# Side-chain edits in a minibinder against a DUF1934 protein

The starting design is a 91-residue minibinder that lays its second helix across the strands of a DUF1934 domain-containing protein from Nosocomiicoccus. Beside that helix, the binder's first two strands and nearby loops meet loops of the target.

Target sequence: MYRLKQTIKQKSGRENFSQTVKVEKILKGNRTFLKYDEMLNGETVPVILSIEDDVVRIMRSGPVTMKFQFVKGKLTDTVYETVAGRHRFKVYTTEVKTAEDEVFISYKLFENDEILGHYKYHLKKEA

Starting design: LSGNPNAIVVPLPGLKVIAVLNKDGRIEYELLRPDGSIFAEGTVPPSEAADEIADKLDKKVQSPDQRVALRLIRRGLKREIREREEEQRRR

Co-folded model of the target and the binder:
């Protein structure tokens, strides 16, 4: 079991989210895949996280899908797909830490030139 | 409301929004759980509907991704409602 902790920091305040997830770990060459389901309002949302070198990618699927690519010090695109269309955001990643049974990512999310907030993603295996 | 062909339907993880512009020019909306039960509903002027619906959904946010989704839903509802108002005026 892993603890998933996520944080949003904005000018208006801070939000914290936490849940325990069951992670399936798959190793393929130099890639590590972590597969888990997030529980949101009683519905499971499948997540695939991949690690290659120091690049982390996260894909969430469901009625709304998002694909993230996190590269330390880089601005990357993410697309948020809904039934109403595709919405493009920018992600600036300030920190990526990958270790045995732990992933930590710190980033800023932008829509056009507007910062939406500062975000943290932390997935760590519980004892 | 789900049977109305002009309904605005927005599915979300664990939630569903249904909104209809009625003949009196007001928005009737229902917020539903996966089992189809209604957890919020109302009838409001079109100018207030997107913000009222979004404010009620705000209490159900459980992830950063849902926070982003809520921003997009508020914006999308405003657009869809405006389109329905324009269609109603042309008749």
């Amino acid at each position: 079991m892993y603890r998933l902790k996520q944080t949003i920091k904005q000018k208006s305040g801070r939000e914290n989210f936490s849940q325990t997830v069951k992670v399936e770990k798959i190793l393929k060459g130099n890639r590590t895949f972590l597969k888990y389901d997030e529980m949101l309002n009683g519905e499971t949302v499948p997540v695939i996280l991949s690690i290659e070198d120091d690049v982390v990618r996260i894909m969430r699927s469901g009625p709304v899908t998002m694909k993230f690519q996190f590269v330390k010090g880089k601005l990357t695109d993410t697309v948020y797909e809904t039934v109403a269309g595709r919405h493009r955001f920018k992600v600036y990643t300030t920190e990526v830490k990958t270790a045995e049974d732990e992933v930590f990512i710190s980033y800023k999310l932008f829509e056009n030139d507007e910062i939406l907030g500062h975000y943290k993603y932390h997935l760590k295996k519980e004892a | 409301l789900s049977g109305n062909p002009n309904a605005i339907v927005v599915p979300l993880p664990g939630l569903k929004v249904i909104a209809v512009l009625n003949k009196d020019g007001r928005i009737e909306y229902e917020l539903l759980r996966p089992d189809g039960s209604i957890f919020a509903e109302g009838t409001v002027p079109p100018s207030e509907a997107a913000d009222e619906i979004a404010d009620k959904l705000d209490k159900k946010v459980q992830s950063p991704d849902q926070r982003v989704a809520l921003r997009l839903i508020r914006r999308g509802l405003k657009r869809e409602i405006r389109e329905r108002e324009e269609e109603q005026r042309r008749r």

All structures and outcomes here come from computer prediction, and none from experiment. Each variant is made from and compared with the current lead, initially the starting design. Edited positions always belong to the binder.

## 1. D65L

What happens when leucine replaces D65, a helix 2 residue that forms a salt bridge with target R60, touches target M66 and lies near the like-charged target E38?

The edit is predicted to be deleterious and is dropped. L65 rests against target M66 and Y80 but cannot pair with R60. That salt bridge is probably worth more than any relief from repulsion by E38.

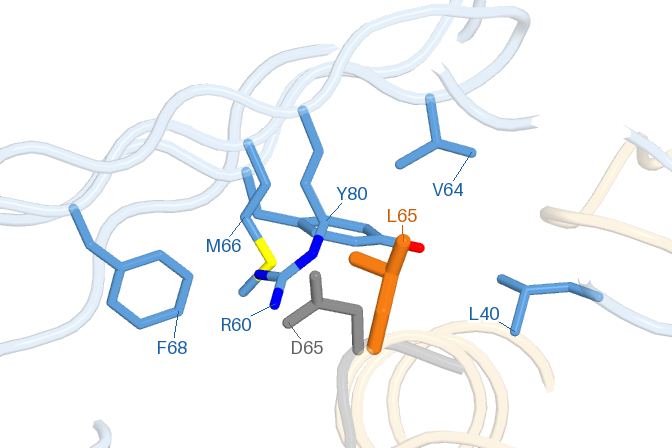
D65L near target R60, M66 and Y80, with the old side chain gray, the new one orange and target residues blue. In every panel, a dashed line is a polar contact in that particular model; the description keeps to bonds found in a majority of the models.

## 2. V10F

Does a larger side chain matter at V10, which sits in strand 1 without a consistent target contact?

V10F is predicted to be neutral, so the current lead stays. The ring finds no lasting partner either, which likely explains the result.

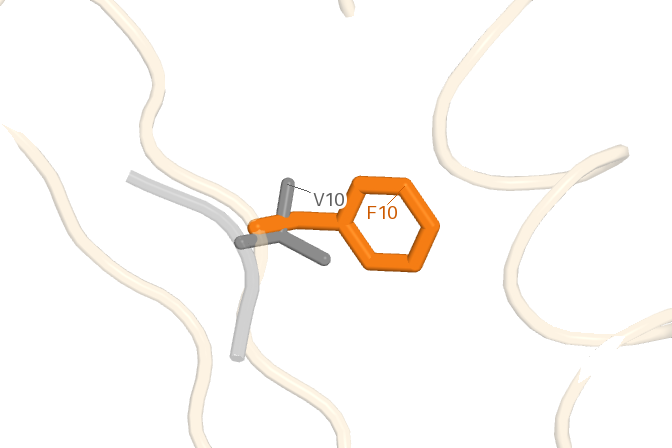
V10F, with no target residue near enough to draw.

## 3. R71Y and R75H

In helix 2, R71 forms salt bridges with target E111 and E114 and touches target L116, while R75 also pairs with E111. How do tyrosine and histidine compare?

The variant ranks worse and is set aside. Y71 hydrogen-bonds to target E111 and still touches L116, but H75 makes no regular contact. Losing positive charge beside this acidic patch is the likely cost, though neither edit's share is isolated.

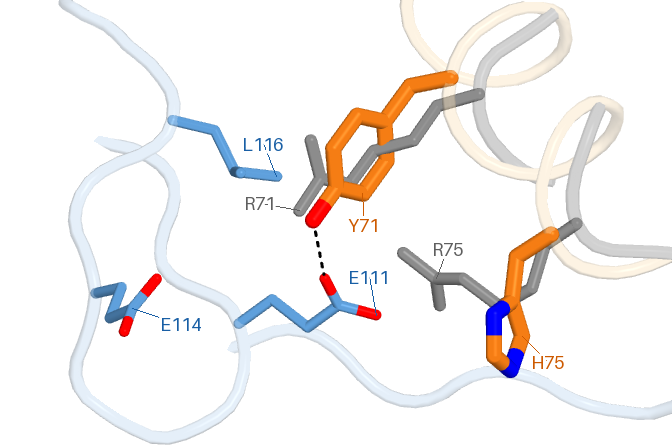
R71Y and R75H beside target E111, E114 and L116.

## 4. P11R

What does arginine do in place of P11, which lies in strand 1 against target P63 and V83?

P11R is predicted to stabilize the complex and enters the current lead. R11 keeps the contact with target P63 and forms a salt bridge with target E43, while binder P13 also reaches P63. Positive charge near E43 may help, as may removing a proline, which generally suits strands poorly.

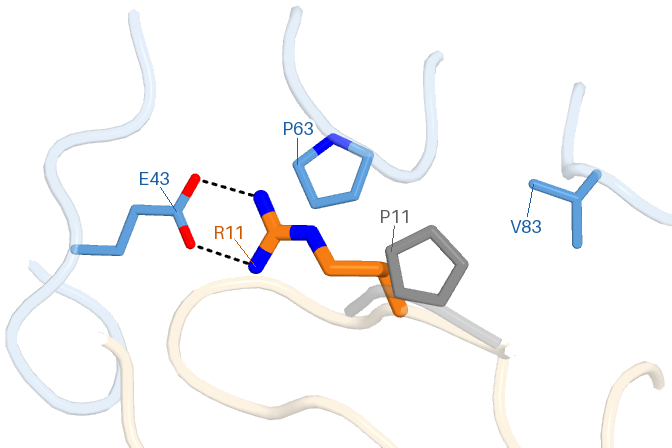
P11R with target E43, P63 and V83.

## 5. P46A and A54V

Neither P46 nor A54 in helix 1 stays in touch with the target. Does changing them to alanine and valine register?

The variant scores about level with the current lead and is not kept. Both new residues remain off the interface, presumably leaving them little influence.

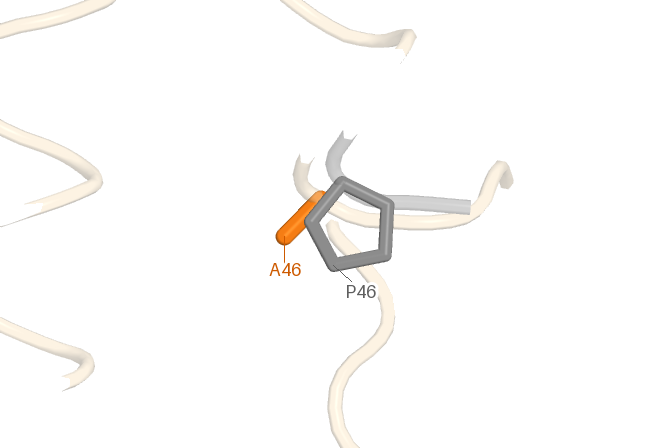
P46A, with no target residue in drawing range.

## 6. R11K

How does lysine compare with R11, which pairs with target E43 and touches target P63?

It ranks about the same, and arginine stays. K11 touches P63 without the salt bridge, so that particular pairing seems dispensable. Both residues offer a long, positive side chain in place of proline, which may be what counts.

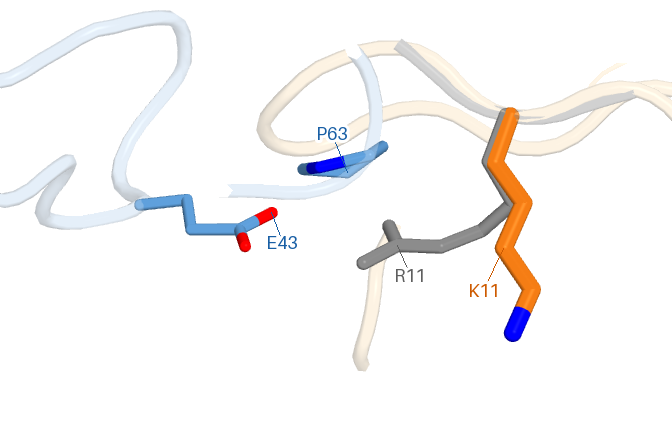
R11K with target E43 and P63.

## 7. R67N and V68F

In helix 2, R67 touches target I8 and pairs with target E15, while V68 sits against target Y80 and F89. What follows from asparagine and phenylalanine here?

The variant is predicted to bind far worse and is discarded. N67 keeps the I8 contact but loses the salt bridge. The new ring reaches target M66, F68, Y80, L109 and Y119, and binder P13 leaves target L40 and P63. Lost charge pairing, crowding by the ring, or both could be responsible.

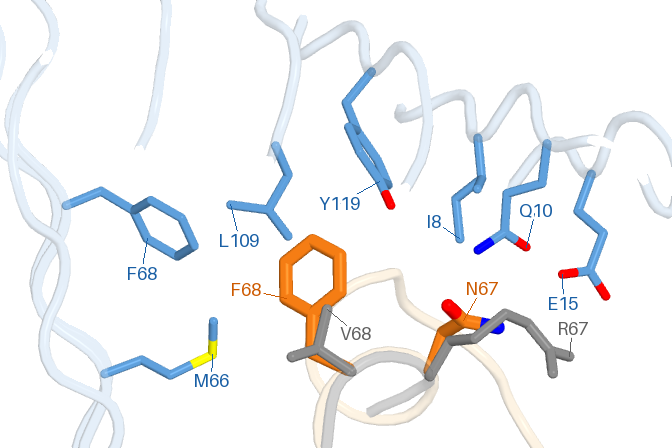
R67N and V68F among target I8, E15, M66, F68, L109 and Y119.

## 8. S63V and R71H

S63, in the loop before helix 2, touches target L40, and R71 pairs with target E111 and E114. What if they become valine and histidine?

This variant scores far below the current lead, which stays. V63 touches target L40 and R60, while H71 trades the salt bridges for a hydrogen bond to E111. Weaker charge attraction and extra bulk in the loop are both plausible causes.

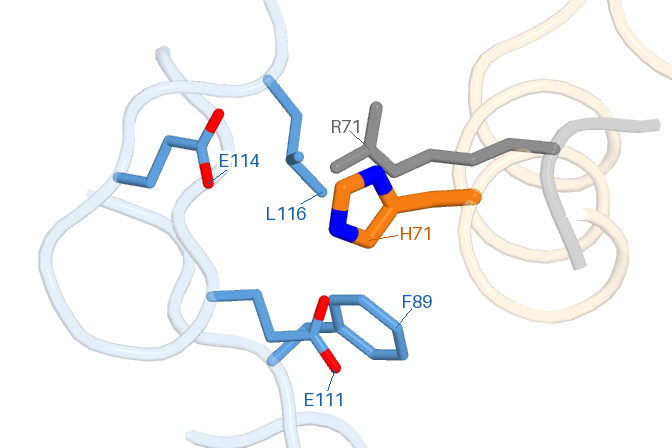
R71H with target F89, E111, E114 and L116.

## 9. L12F

L12 in strand 1 only grazes target E43, P63 and V64. Does phenylalanine change anything?

The edit is predicted to be neutral and is not carried forward. F12 merely brushes target N41, E43 and P63, suggesting that this side chain is peripheral to the interface.

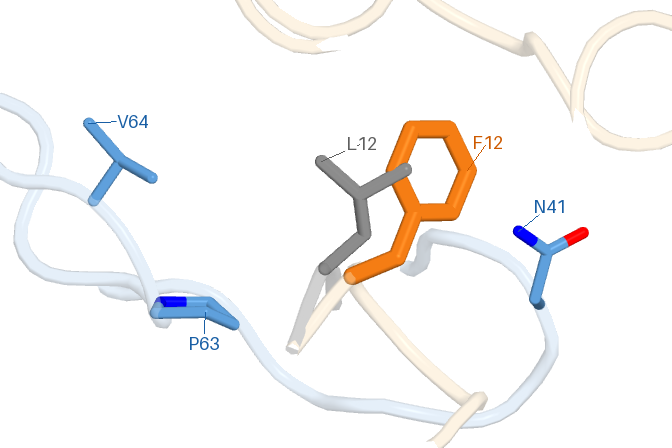
L12F near target N41, P63 and V64.

## 10. L12V and S63F

What comes of valine at the lightly contacting L12, together with phenylalanine at S63, beside target L40?

The pair is predicted to destabilize the complex greatly and is dropped. V12 remains marginal and F63 still touches L40, but binder L15 and K60 lose their contacts with target N41. The ring may push the neighboring loops apart, although this variant cannot separate the edits.

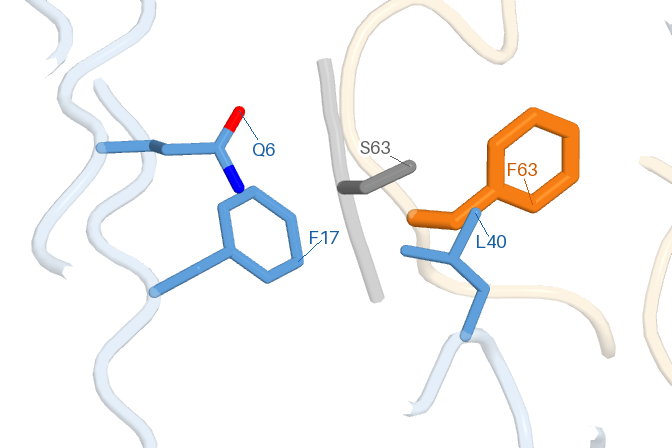
S63F with target Q6, F17 and L40.

## 11. P34L

P34 sits in a binder loop that just skims target N41. How does leucine fare there?

P34L is predicted to be beneficial and joins R11 in the current lead. L34 lies against target E43, and binder Q62 gains a hydrogen bond to target N41. The longer side chain probably extends the fit around this target loop.

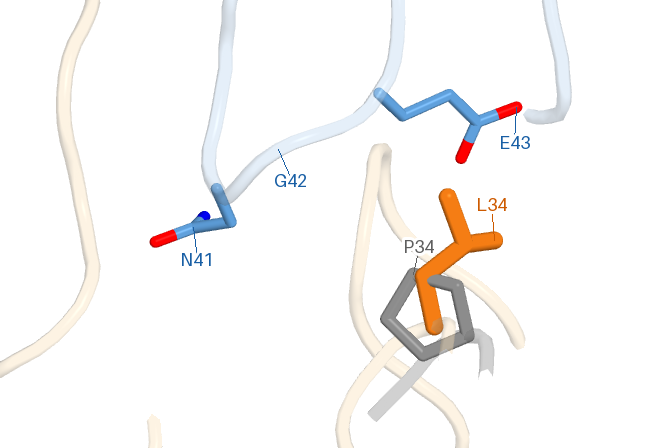
P34L beside target N41, G42 and E43.

## 12. P13A

The loop residue P13 nestles against target L40, V45 and P63, and its backbone hydrogen-bonds to target N41. What does alanine do here?

The variant ranks worse, so proline stays. A13 keeps only the backbone bond, and binder R11, G14 and L15 each lose contact with a target partner. Proline's ring likely supplies nonpolar packing while holding the loop in shape.

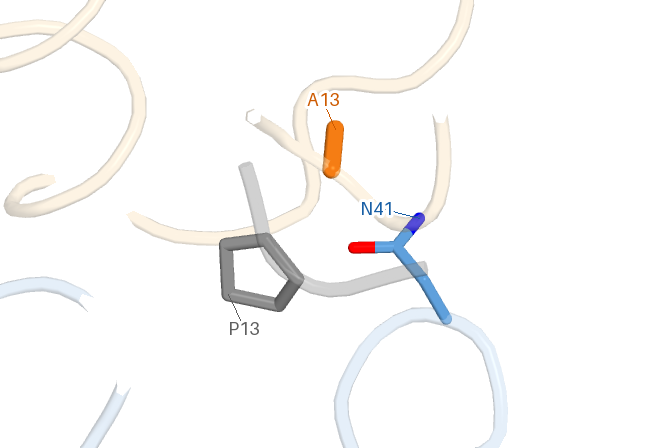
P13A near target N41, with the old binder laid onto the new pose.

## 13. G14R

G14, in the same loop, hydrogen-bonds through its backbone to target E43. What is the effect of arginine?

G14R is predicted to be strongly deleterious and is discarded. R14 bonds to the backbone of target N41 instead, while binder R11 loses target E43 and P63. Despite the nearby acid, the loop seems to need glycine's small size or backbone freedom more than another positive charge.

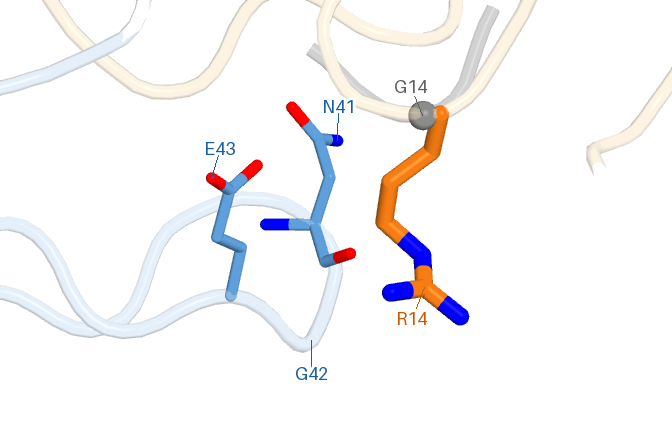
G14R by target N41, G42 and E43, with the old binder superimposed on the new pose.

## 14. Q62I and P64T

The loop residue Q62 hydrogen-bonds to target N41, and P64 begins helix 2 against target Q6, I8, F17 and Y119. How do isoleucine and threonine perform?

Together they rank far worse, and neither is kept. I62 touches target F17 and L40 without bonding to N41. T64 hydrogen-bonds to Q6 and retains I8 and Y119, but leaves F17. The lost bonds to N41 may matter, as may the loss of proline at the helix start.

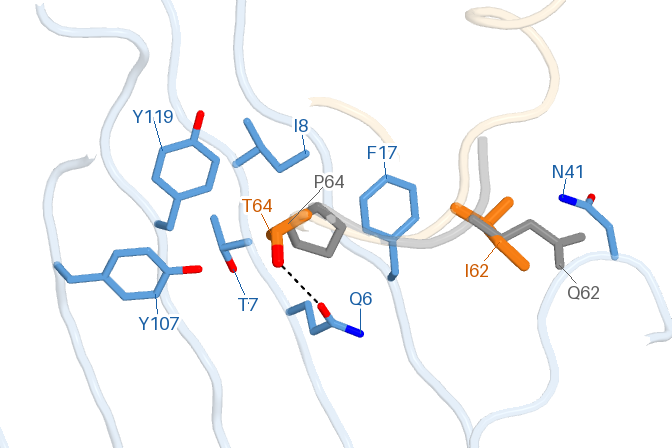
Q62I and P64T among target Q6, I8, F17, N41 and Y119.

## 15. P13L and V68T

What if P13, against target L40, V45 and P63, becomes leucine while V68, against target Y80 and F89, becomes threonine?

The variant is predicted to bind worse, leaving the current lead in place. T68 keeps valine's partners, whereas L13 only brushes target N41 and binder G14 loses its bond to target E43. The resemblance to P13A points tentatively to the loop edit.

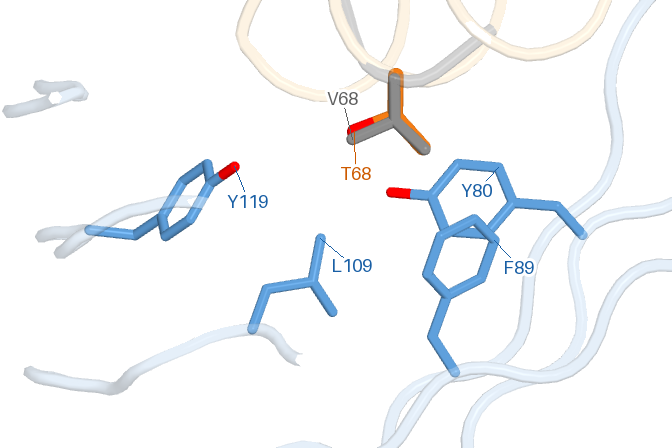
V68T with target Y80, F89, L109 and Y119.

## 16. S63M

How does methionine alone compare with S63, which touches target L40?

It scores far below the current lead, and serine stays. M63 still meets L40, but binder L15 and K60 let go of target N41, and P13 leaves target V45, just as in the variant containing S63F. Valine, phenylalanine and methionine here all accompany large predicted losses, suggesting room for only a small residue. Serine may also cap the start of helix 2.

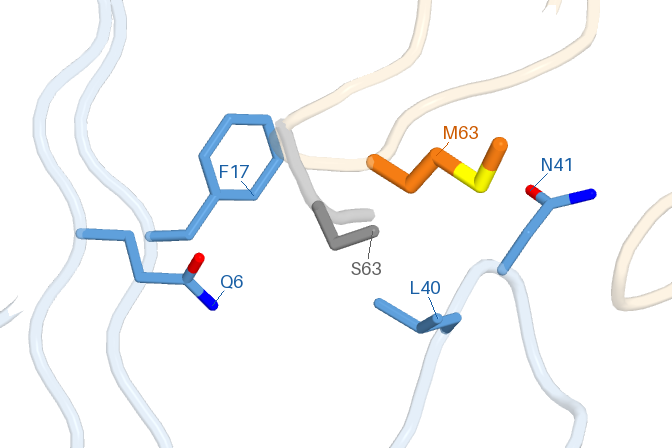
S63M with target Q6, F17, L40 and N41.

## 17. Q62I

What does isoleucine do on its own at Q62, the hydrogen-bonding partner of target N41?

The edit is predicted to destabilize the complex severely and is dropped. I62 makes only glancing contact with target F17 and N41, and its side chain cannot form glutamine's hydrogen bonds, the likely cause. Q62I could thus account for variant 14, leaving the effect of P64T unknown.

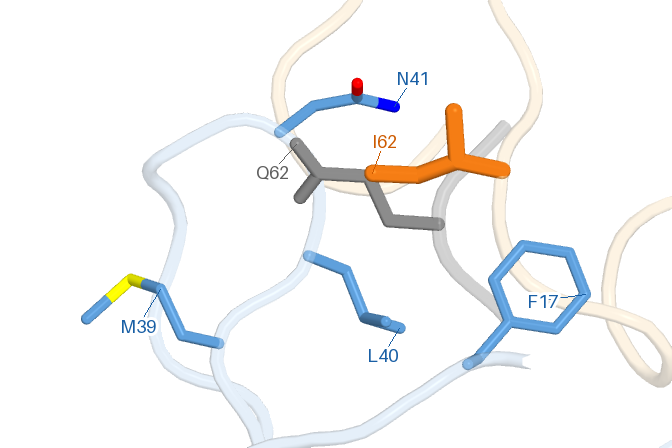
Q62I near target F17, M39, L40 and N41.

## 18. V68T

How does threonine alone fare at V68, against target Y80 and F89?

It is predicted to be neutral, and valine is retained. T68 keeps both contacts, probably because it shares valine's size and branched shape. This supports P13L as the source of the decline in variant 15.

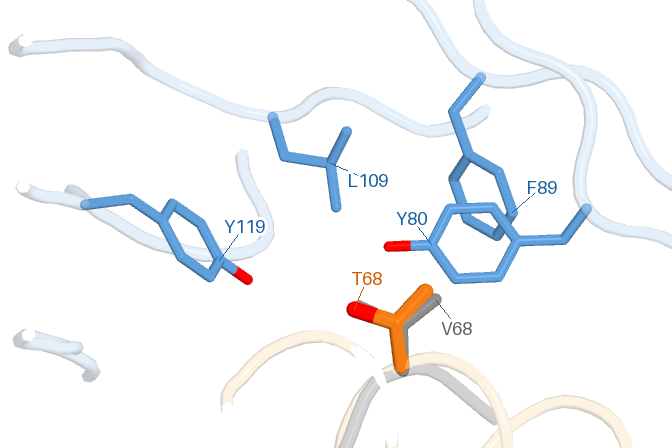
V68T beside target Y80, F89, L109 and Y119.

## 19. Q66E and L72I

In helix 2, Q66 touches target L40, and L72 rests on target H87 and F89. What happens with glutamate and isoleucine?

The variant is predicted to bind better and becomes the current lead. E66 forms a salt bridge with target R60, while I72 contacts target Y80, G85 and R86 as well as H87 and F89. Added charge pairing and broader packing may both contribute, but neither edit is tested alone.

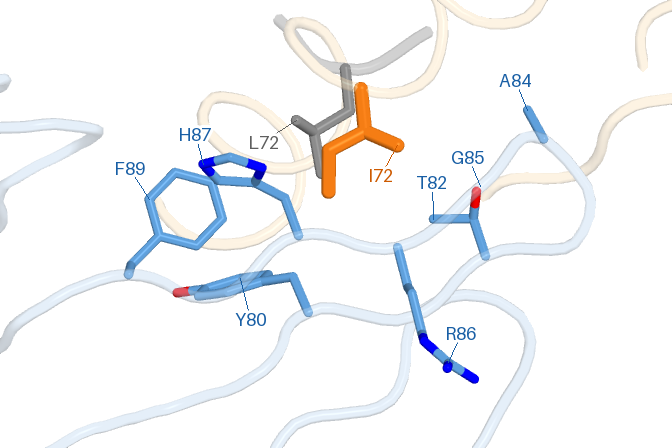
L72I among target Y80, G85, R86, H87 and F89.

## What this target wants from a binder

The best design overall carries P11R, P34L, Q66E and L72I. It ranks far better than the start, and its interface is predicted with confidence.

Final design: LSGNPNAIVVRLPGLKVIAVLNKDGRIEYELLRLDGSIFAEGTVPPSEAADEIADKLDKKVQSPDERVALRIIRRGLKREIREREEEQRRR

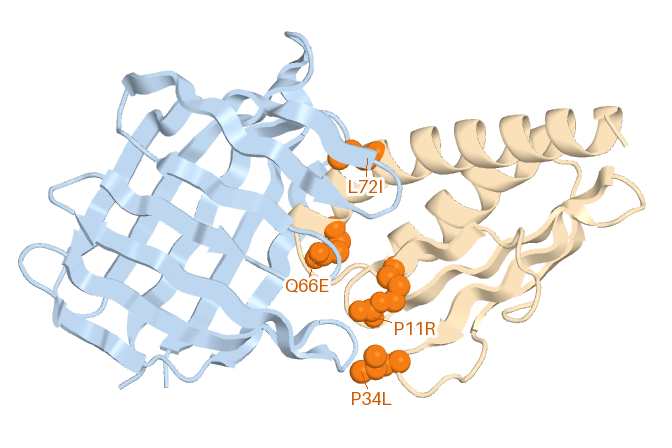
The final complex, with the target pale blue, the binder pale orange and side chains that differ from the start as orange spheres.

Along binder helix 2, the predictions favor a compact, largely nonpolar center flanked by matched charges. Valine or threonine at 68 and isoleucine at 72 fit against target Y80 and F89. Acidic residues at 65 and 66 face target R60, while arginines at 67, 71 and 75 meet target E15, E111 and E114. Apart from positions 65 and 68, this evidence comes from paired edits.

Around target L40 to E43, the predictions favor arginine or lysine at binder position 11, proline at 13, glycine at 14, leucine at 34, a hydrogen-bonding glutamine at 62 and a small serine at 63. The edits tried at 10, 46 and 54, and L12F, make little difference. The changes to avoid are added bulk at 14 or 63, a nonpolar residue at 62 or 65, replacing P13, and probably stripping the helix of its interface arginines.